Substitutions in a minibinder designed against a beta-lactamase

An exposed methionine, on a helix that also carries a row of lysines, marked the site on the beta-lactamase addressed by this 79-residue minibinder. All structures and effects on binding were computed by a predictive model, and none was measured.

Target sequence: MKRIVSIWILLMSLTMTCQTKNSPEKETLVPEFSKILDSLKVKGAVLIYDFSKKTYYSNDFSWAKKGNIPASTFKIPNSIIALETGVIKNDSAIFKWNGEQRWNKKWEQDLTFKEAFQFSCVPCYQEVARKIGVERMKTYLKKINYKEMIFDSSTIDNFWLEGESKITQTQQIQFLKRFYFSELPISKRTESIVKNILLIEKTDAYTLSGKTGLSVKNEWYNGWFVGYFEAKNKVYFFATNLEPIKKEAYNDEFLSARIMATKTAFKTLKNLK

Starting binder: MDFEELFDAIEKAKSMEDALEFAIKLLEESEDVEEDYELGYAALIYYYLKNPEVSKEEFYEKAEEFTKRFREVRERLRR

In the starting model, binder helix 3 lay across target Met260 and the neighboring Ile36, Ser39 and Leu40. Helix 1 met target Tyr206, Lys263, Lys267 and Lys270, while helix 4 reached target Asp38, Ser39, Lys41 and Glu253. Each variant was made from the best design so far, termed the template, and compared with it. Substitutions always refer to the binder.

(1) Leu6→Ile with Tyr60→Phe gave a better predicted binder. Position 6, in helix 1, had no stable target contact with either side chain. In helix 4, Tyr60 had hydrogen-bonded to the backbone of target Asp38; Phe60 lost Asp38 but stayed against Ser39 and Lys41, and binder Tyr37 gained contact with target Glu253. The hydroxyl thus appeared dispensable, although neither substitution could be credited alone. Both were carried forward.

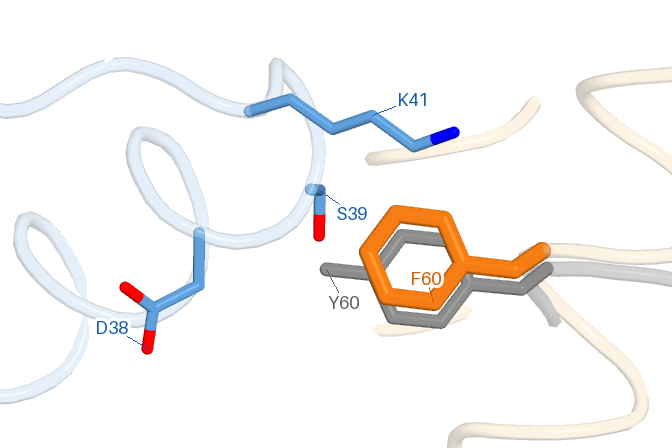
Tyr60→Phe beside target Asp38, Ser39 and Lys41, with the old side chain gray, the new one orange and target residues blue. Each close-up shows one of several predicted models, with close polar atoms joined by dashes; the discussion ignores those that don't recur across predictions.

(2) Glu61→Lys left predicted affinity about the same. Neither side chain at this helix 4 position engaged the target consistently, which probably explains why a charge reversal was tolerated. The template was unchanged.

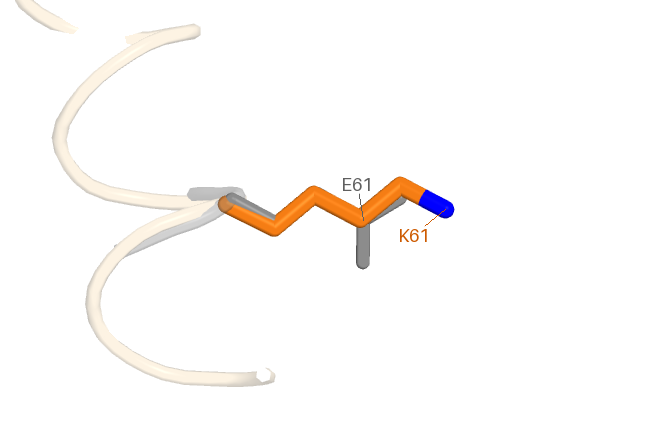
Glu61→Lys, with no target residue near enough to draw.

(3) With Asp8→Asn and Tyr41→Gln, predicted affinity fell sharply. Asp8 in helix 1 had formed a salt bridge with target Lys267. Tyr41 in helix 3 had rested against target Leu40 and Met260 while hydrogen-bonding to the Ser39 backbone. The variant could not be placed reliably on the target and was discarded. Loss of the charge, of the ring's nonpolar surface or of both may have been responsible.

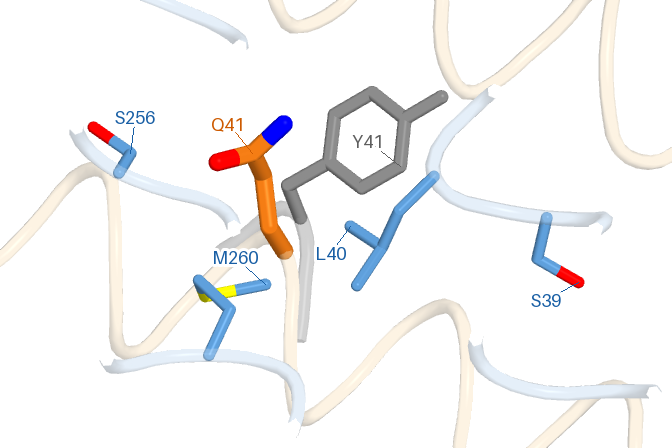
Tyr41→Gln with target Ser39, Leu40, Ser256 and Met260.

(4) Glu38→Tyr with Ile45→Tyr, both in helix 3, was computed to be highly unfavorable. Glu38 had hydrogen-bonded to target Ser256 and touched Met260, and Ile45 had nestled among target Ile36, Ser39, Leu40 and Thr264. No dependable binding geometry emerged for the variant, which was dropped. One or both rings may have been too bulky to let the helix settle.

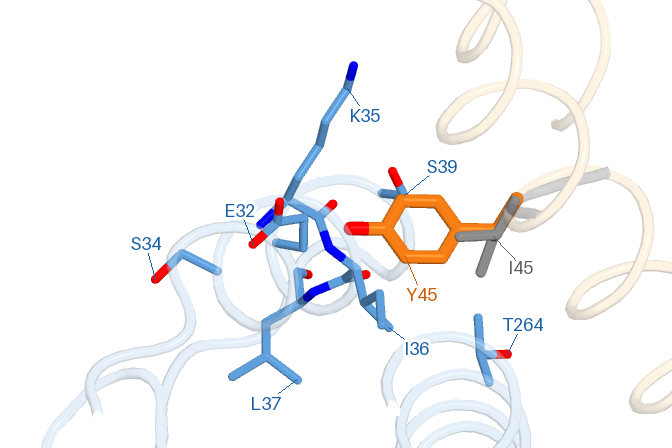
Ile45→Tyr, laid onto the earlier design's pose, with target residues including Lys35, Ile36, Ser39 and Thr264.

(5) Phe7→Gln produced a much poorer predicted binder. The helix 1 phenylalanine had lain against target Lys263, Thr264 and Lys267, whereas with glutamine the binder's placement became uncertain. Lysines offer long hydrocarbon stems beneath their charged tips, and an aromatic ring plausibly covers these better than a polar amide does. Phe7 was retained.

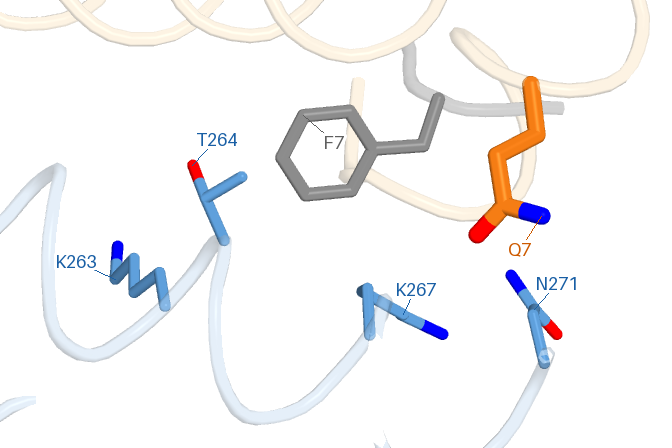
Phe7→Gln with target Lys263, Thr264, Lys267 and Asn271.

(6) With Leu39→Asn, predicted affinity rose sharply. Leu39 in helix 3 had only grazed target Lys263, but Asn39 formed a hydrogen bond to it. Nearby, binder Ala42 gained contact with target Met260 and a backbone hydrogen bond to Thr264. An amide oxygen can accept a hydrogen bond from lysine, as a leucine side chain cannot, and the exchange may also have seated the helix more closely. This variant became the template.

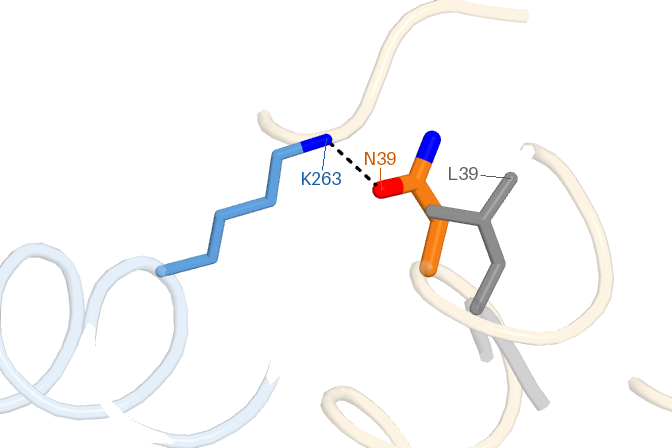
Leu39→Asn with target Lys263.

(7) Ala42→Ser with Phe60→His was computed to be roughly neutral. Ser42 only brushed target Met260 and Thr264, and His60 kept target Ser39 but not Lys41. Binder Phe3 lost its backbone hydrogen bond to target Tyr206, and binder Phe7 its contact with target Lys263. The contacts did not explain why these losses cost so little. Neither substitution was adopted.

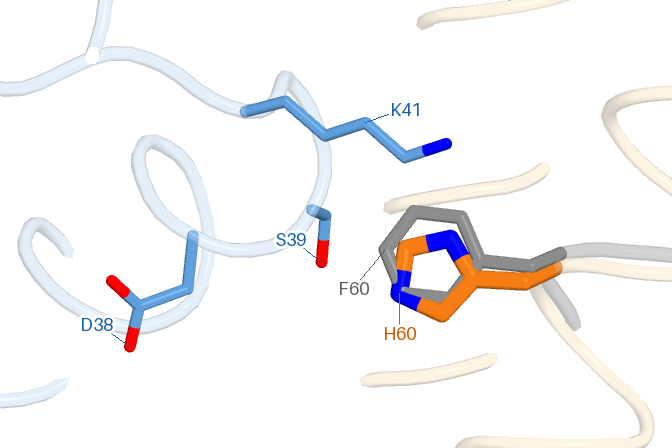
Phe60→His with target Asp38, Ser39 and Lys41.

(8) Tyr46→Lys lowered predicted affinity greatly. Tyr46 in helix 3 had leaned on target Lys267 and hydrogen-bonded to Asn271. Lys46 still touched Lys267, but lost the hydrogen bond and brought like charges together. Contacts from binder Phe7 to target Lys263 and from binder Tyr48 to target Lys35 also disappeared. Repulsion probably contributed, and a new salt bridge from binder Glu4 to Lys267 did not compensate. The template kept Tyr46.

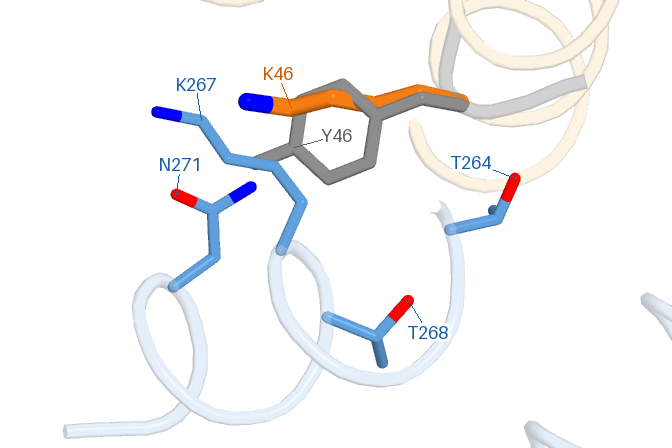
Tyr46→Lys with target Thr264, Lys267, Thr268 and Asn271.

(9) The variant carrying Phe3→Tyr and Glu11→Pro, both in helix 1, was a poorer predicted binder. Phe3 had fitted against target Tyr206, Phe229 and Lys263. Tyr3 gained hydrogen bonds to the target backbone at Lys263 and Lys267, but gave up Phe229 and its own backbone bond to Tyr206. Glu11 had scarcely reached the target, and Pro11 made no lasting contact. Binder Asp2 and Phe7 lost contacts too, suggesting that the added hydroxyl or the helix-disrupting proline had shifted this segment. The pair was set aside.

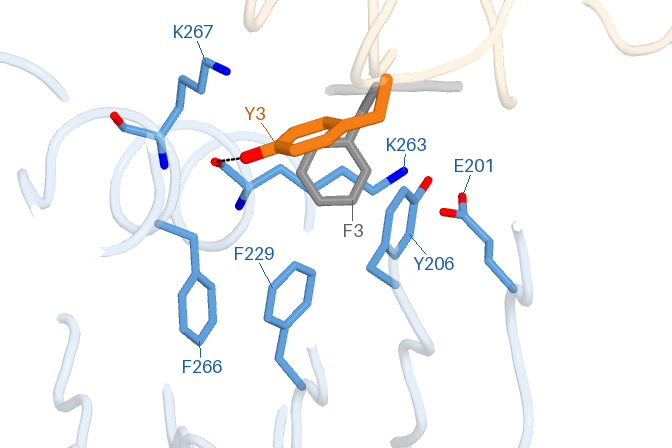
Phe3→Tyr with target residues including Tyr206, Phe229, Lys263 and Lys267.

(10) Phe7→Glu with Asn39→Glu was computed to be strongly unfavorable. Glu7 traded the ring's contacts with target Lys263, Thr264 and Lys267 for a salt bridge to Lys270. Glu39 lost the hydrogen bond to Lys263 and sat near the like charge of target Glu201, while the binder's N-terminal residues loosened their hold on target Tyr206. Acidic groups therefore did not seem to suit every position facing the lysines, though the two effects could not be separated. Neither was kept.

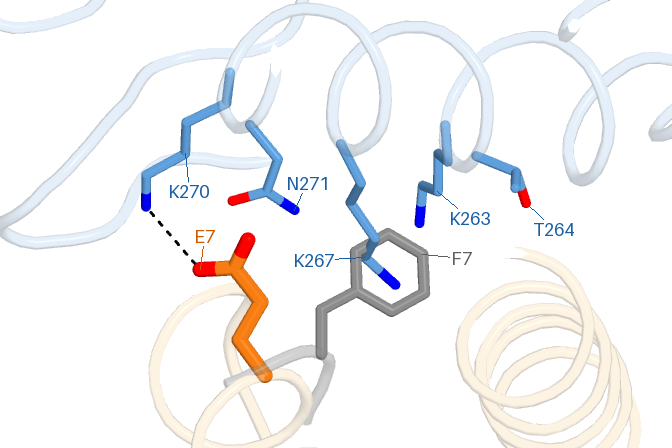
Phe7→Glu with target Lys263, Thr264, Lys267, Lys270 and Asn271.

(11) Glu61→Lys, now made on the template containing Asn39, again had no appreciable effect on predicted affinity. The position still lacked a steady partner on the target, and Glu61 stayed.

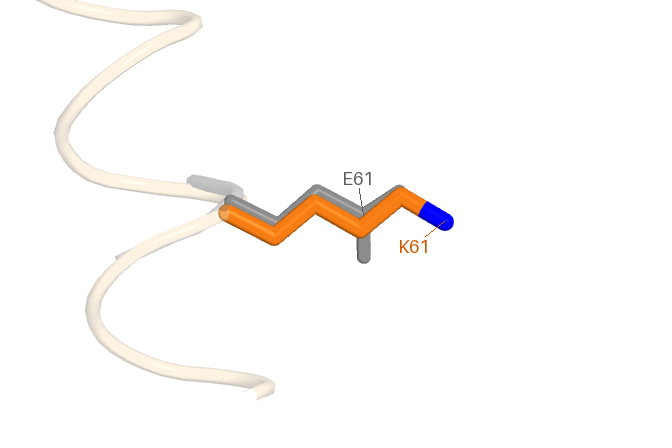
Glu61→Lys, with no target residue within drawing distance.

(12) Glu38→Trp yielded a far poorer predicted binder. In this template, Glu38 lay against target Ser256, Ile259 and Met260. Trp38 touched Glu253, Ser256 and Met260 and hydrogen-bonded to Ser256, but left Ile259. Binder Tyr37 lost target Met260, binder Phe7 lost target Lys263, and the backbone bond from binder Phe3 to target Tyr206 disappeared. The large indole may have made its own contacts at the expense of the wider fit, and it was not retained.

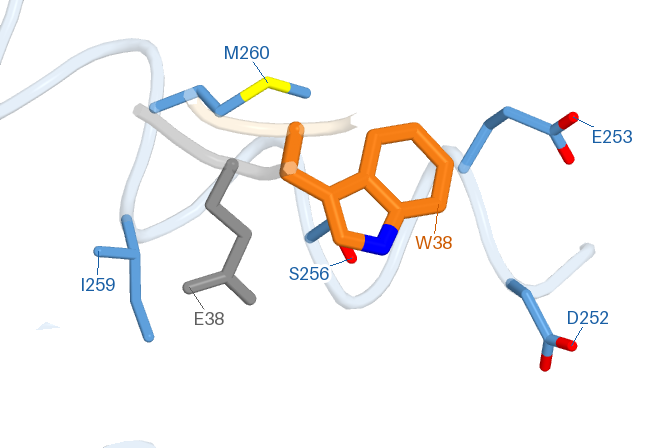
Glu38→Trp with target Asp252, Glu253, Ser256, Ile259 and Met260.

(13) With Phe3→Ile and Phe7→Leu, predicted affinity fell steeply. Ile3 kept target Tyr206 and Lys263 but no longer reached Phe229, and Leu7 touched only target Lys267. Binder Ala42 also parted from target Met260 and Thor264. Since both replacements were nonpolar, hydrophobicity alone appeared insufficient, and the reach or flat face of at least one ring probably mattered. Both phenylalanines stayed.

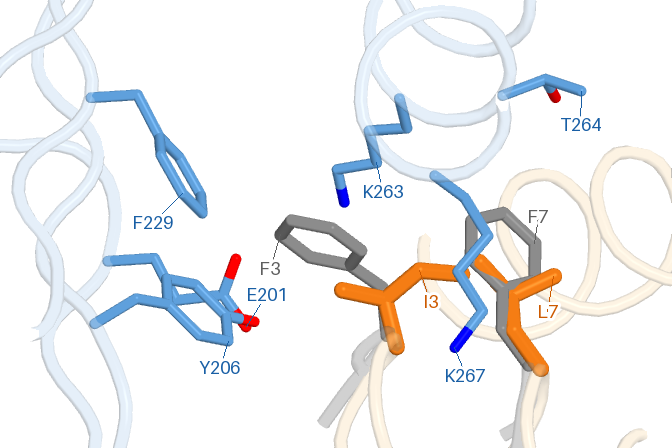
Phe3→Ile and Phe7→Leu with target residues including Tyr206, Phe229, Lys263 and Lys267.

(14) Tyr46→Arg with Arg71→Met was computed to be very unfavorable. Arg46 lay along target Thr264, Lys267 and Thr268, hydrogen-bonding to Thr268 instead of Asn271. In helix 4, Met71 forfeited the salt bridge to target Glu253 and found no other partner. Binder Ala42 again lost its contacts. A positive charge at position 46 may have been unwelcome, as in variant 8, but the missing salt bridge could also have contributed. The template was unchanged.

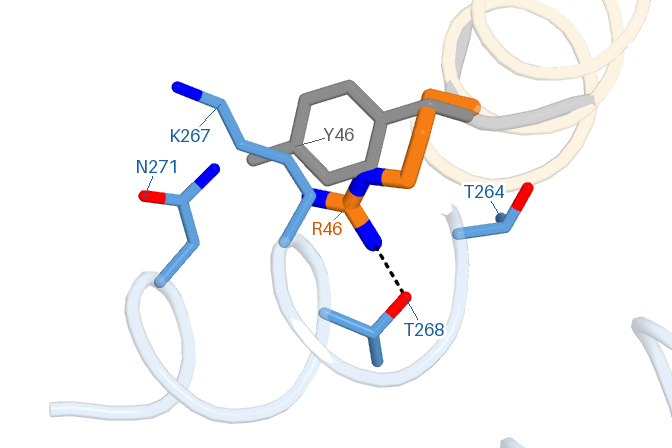
Tyr46→Arg with target Thr264, Lys267, Thr268 and Asn271.

(15) Asp2→Ser with Asn39→Ile made a much poorer predicted binder. Asp2, in the N-terminal loop, had touched target Thr203 and Tyr206, and Asn39 had bonded to target Lys263; neither replacement held a target contact. Binder Phe3 also lost target Phe229 and its backbone bond to Tyr206. The result agreed with the preference for an amide over a hydrocarbon in variant 6, although Ser2 may have shared responsibility. Both were discarded.

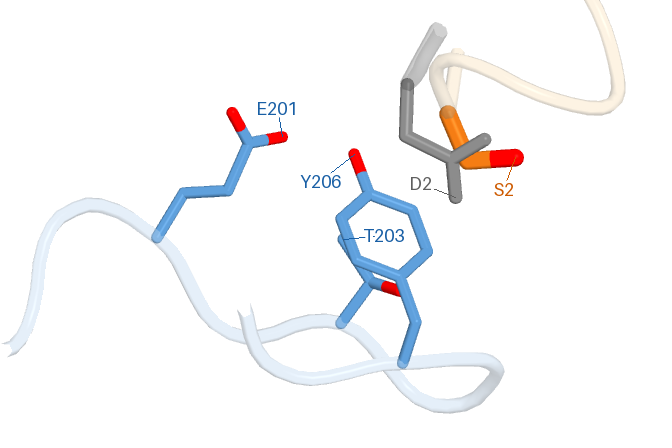
Asp2→Ser with target Glu201, Thr203 and Tyr206.

(16) With Ile45→Ala, predicted affinity fell. Isoleucine had spanned target Ile36, Ser39, Leu40 and Thr264, whereas alanine only skimmed Ser39. A methyl group probably left this largely nonpolar space underfilled, and a new salt bridge from binder Glu11 to target Lys267 did not make up the difference. Ile45 was retained.

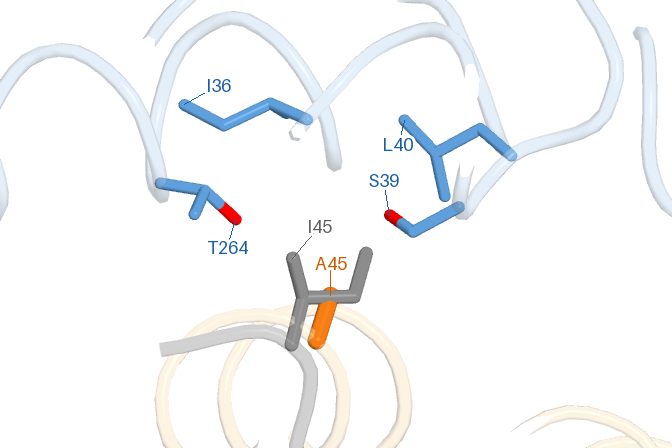
Ile45→Ala with target Ile36, Ser39, Leu40 and Thr264.

The best design overall was variant 6, which carried Leu6→Ile, Leu39→Asn and Tyr60→Phe. It was a far better predicted binder than the starting design, and its interface was modelled with confidence.

Final binder: MDFEEIFDAIEKAKSMEDALEFAIKLLEESEDVEEDYENGYAALIYYYLKNPEVSKEEFFEKAEEFTKRFREVRERLRR

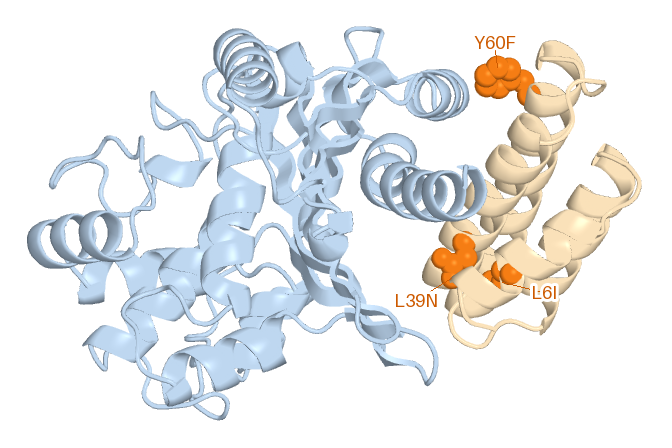
The final complex, with the target pale blue, the binder pale orange and side chains that differ from the start as orange spheres.

For this target, the predictions favored phenylalanines at binder positions 3 and 7, the first reaching target Tyr206 and Phe229 and the second covering the stems of Lys263 and Lys267. In helix 3, they favored asparagine at 39 to hydrogen-bond with target Lys263, isoleucine at 45 to fill the space by target Ile36 and Leu40, and tyrosine at 46 beside target Lys267 and Asn271. Binder Asp2, Asp8, Tyr41 and Arg71 also appeared worth keeping, although each was changed only alongside another residue. Positions 42, 60 and 61 tolerated the substitutions tried.

The predictions disfavored a polar residue at 7, a bulky aromatic at 38, a very small side chain at 45 and a positive charge at 46. Paired substitutions also cautioned, less directly, against proline within helix 1, an acid at 39 and tyrosine at 45.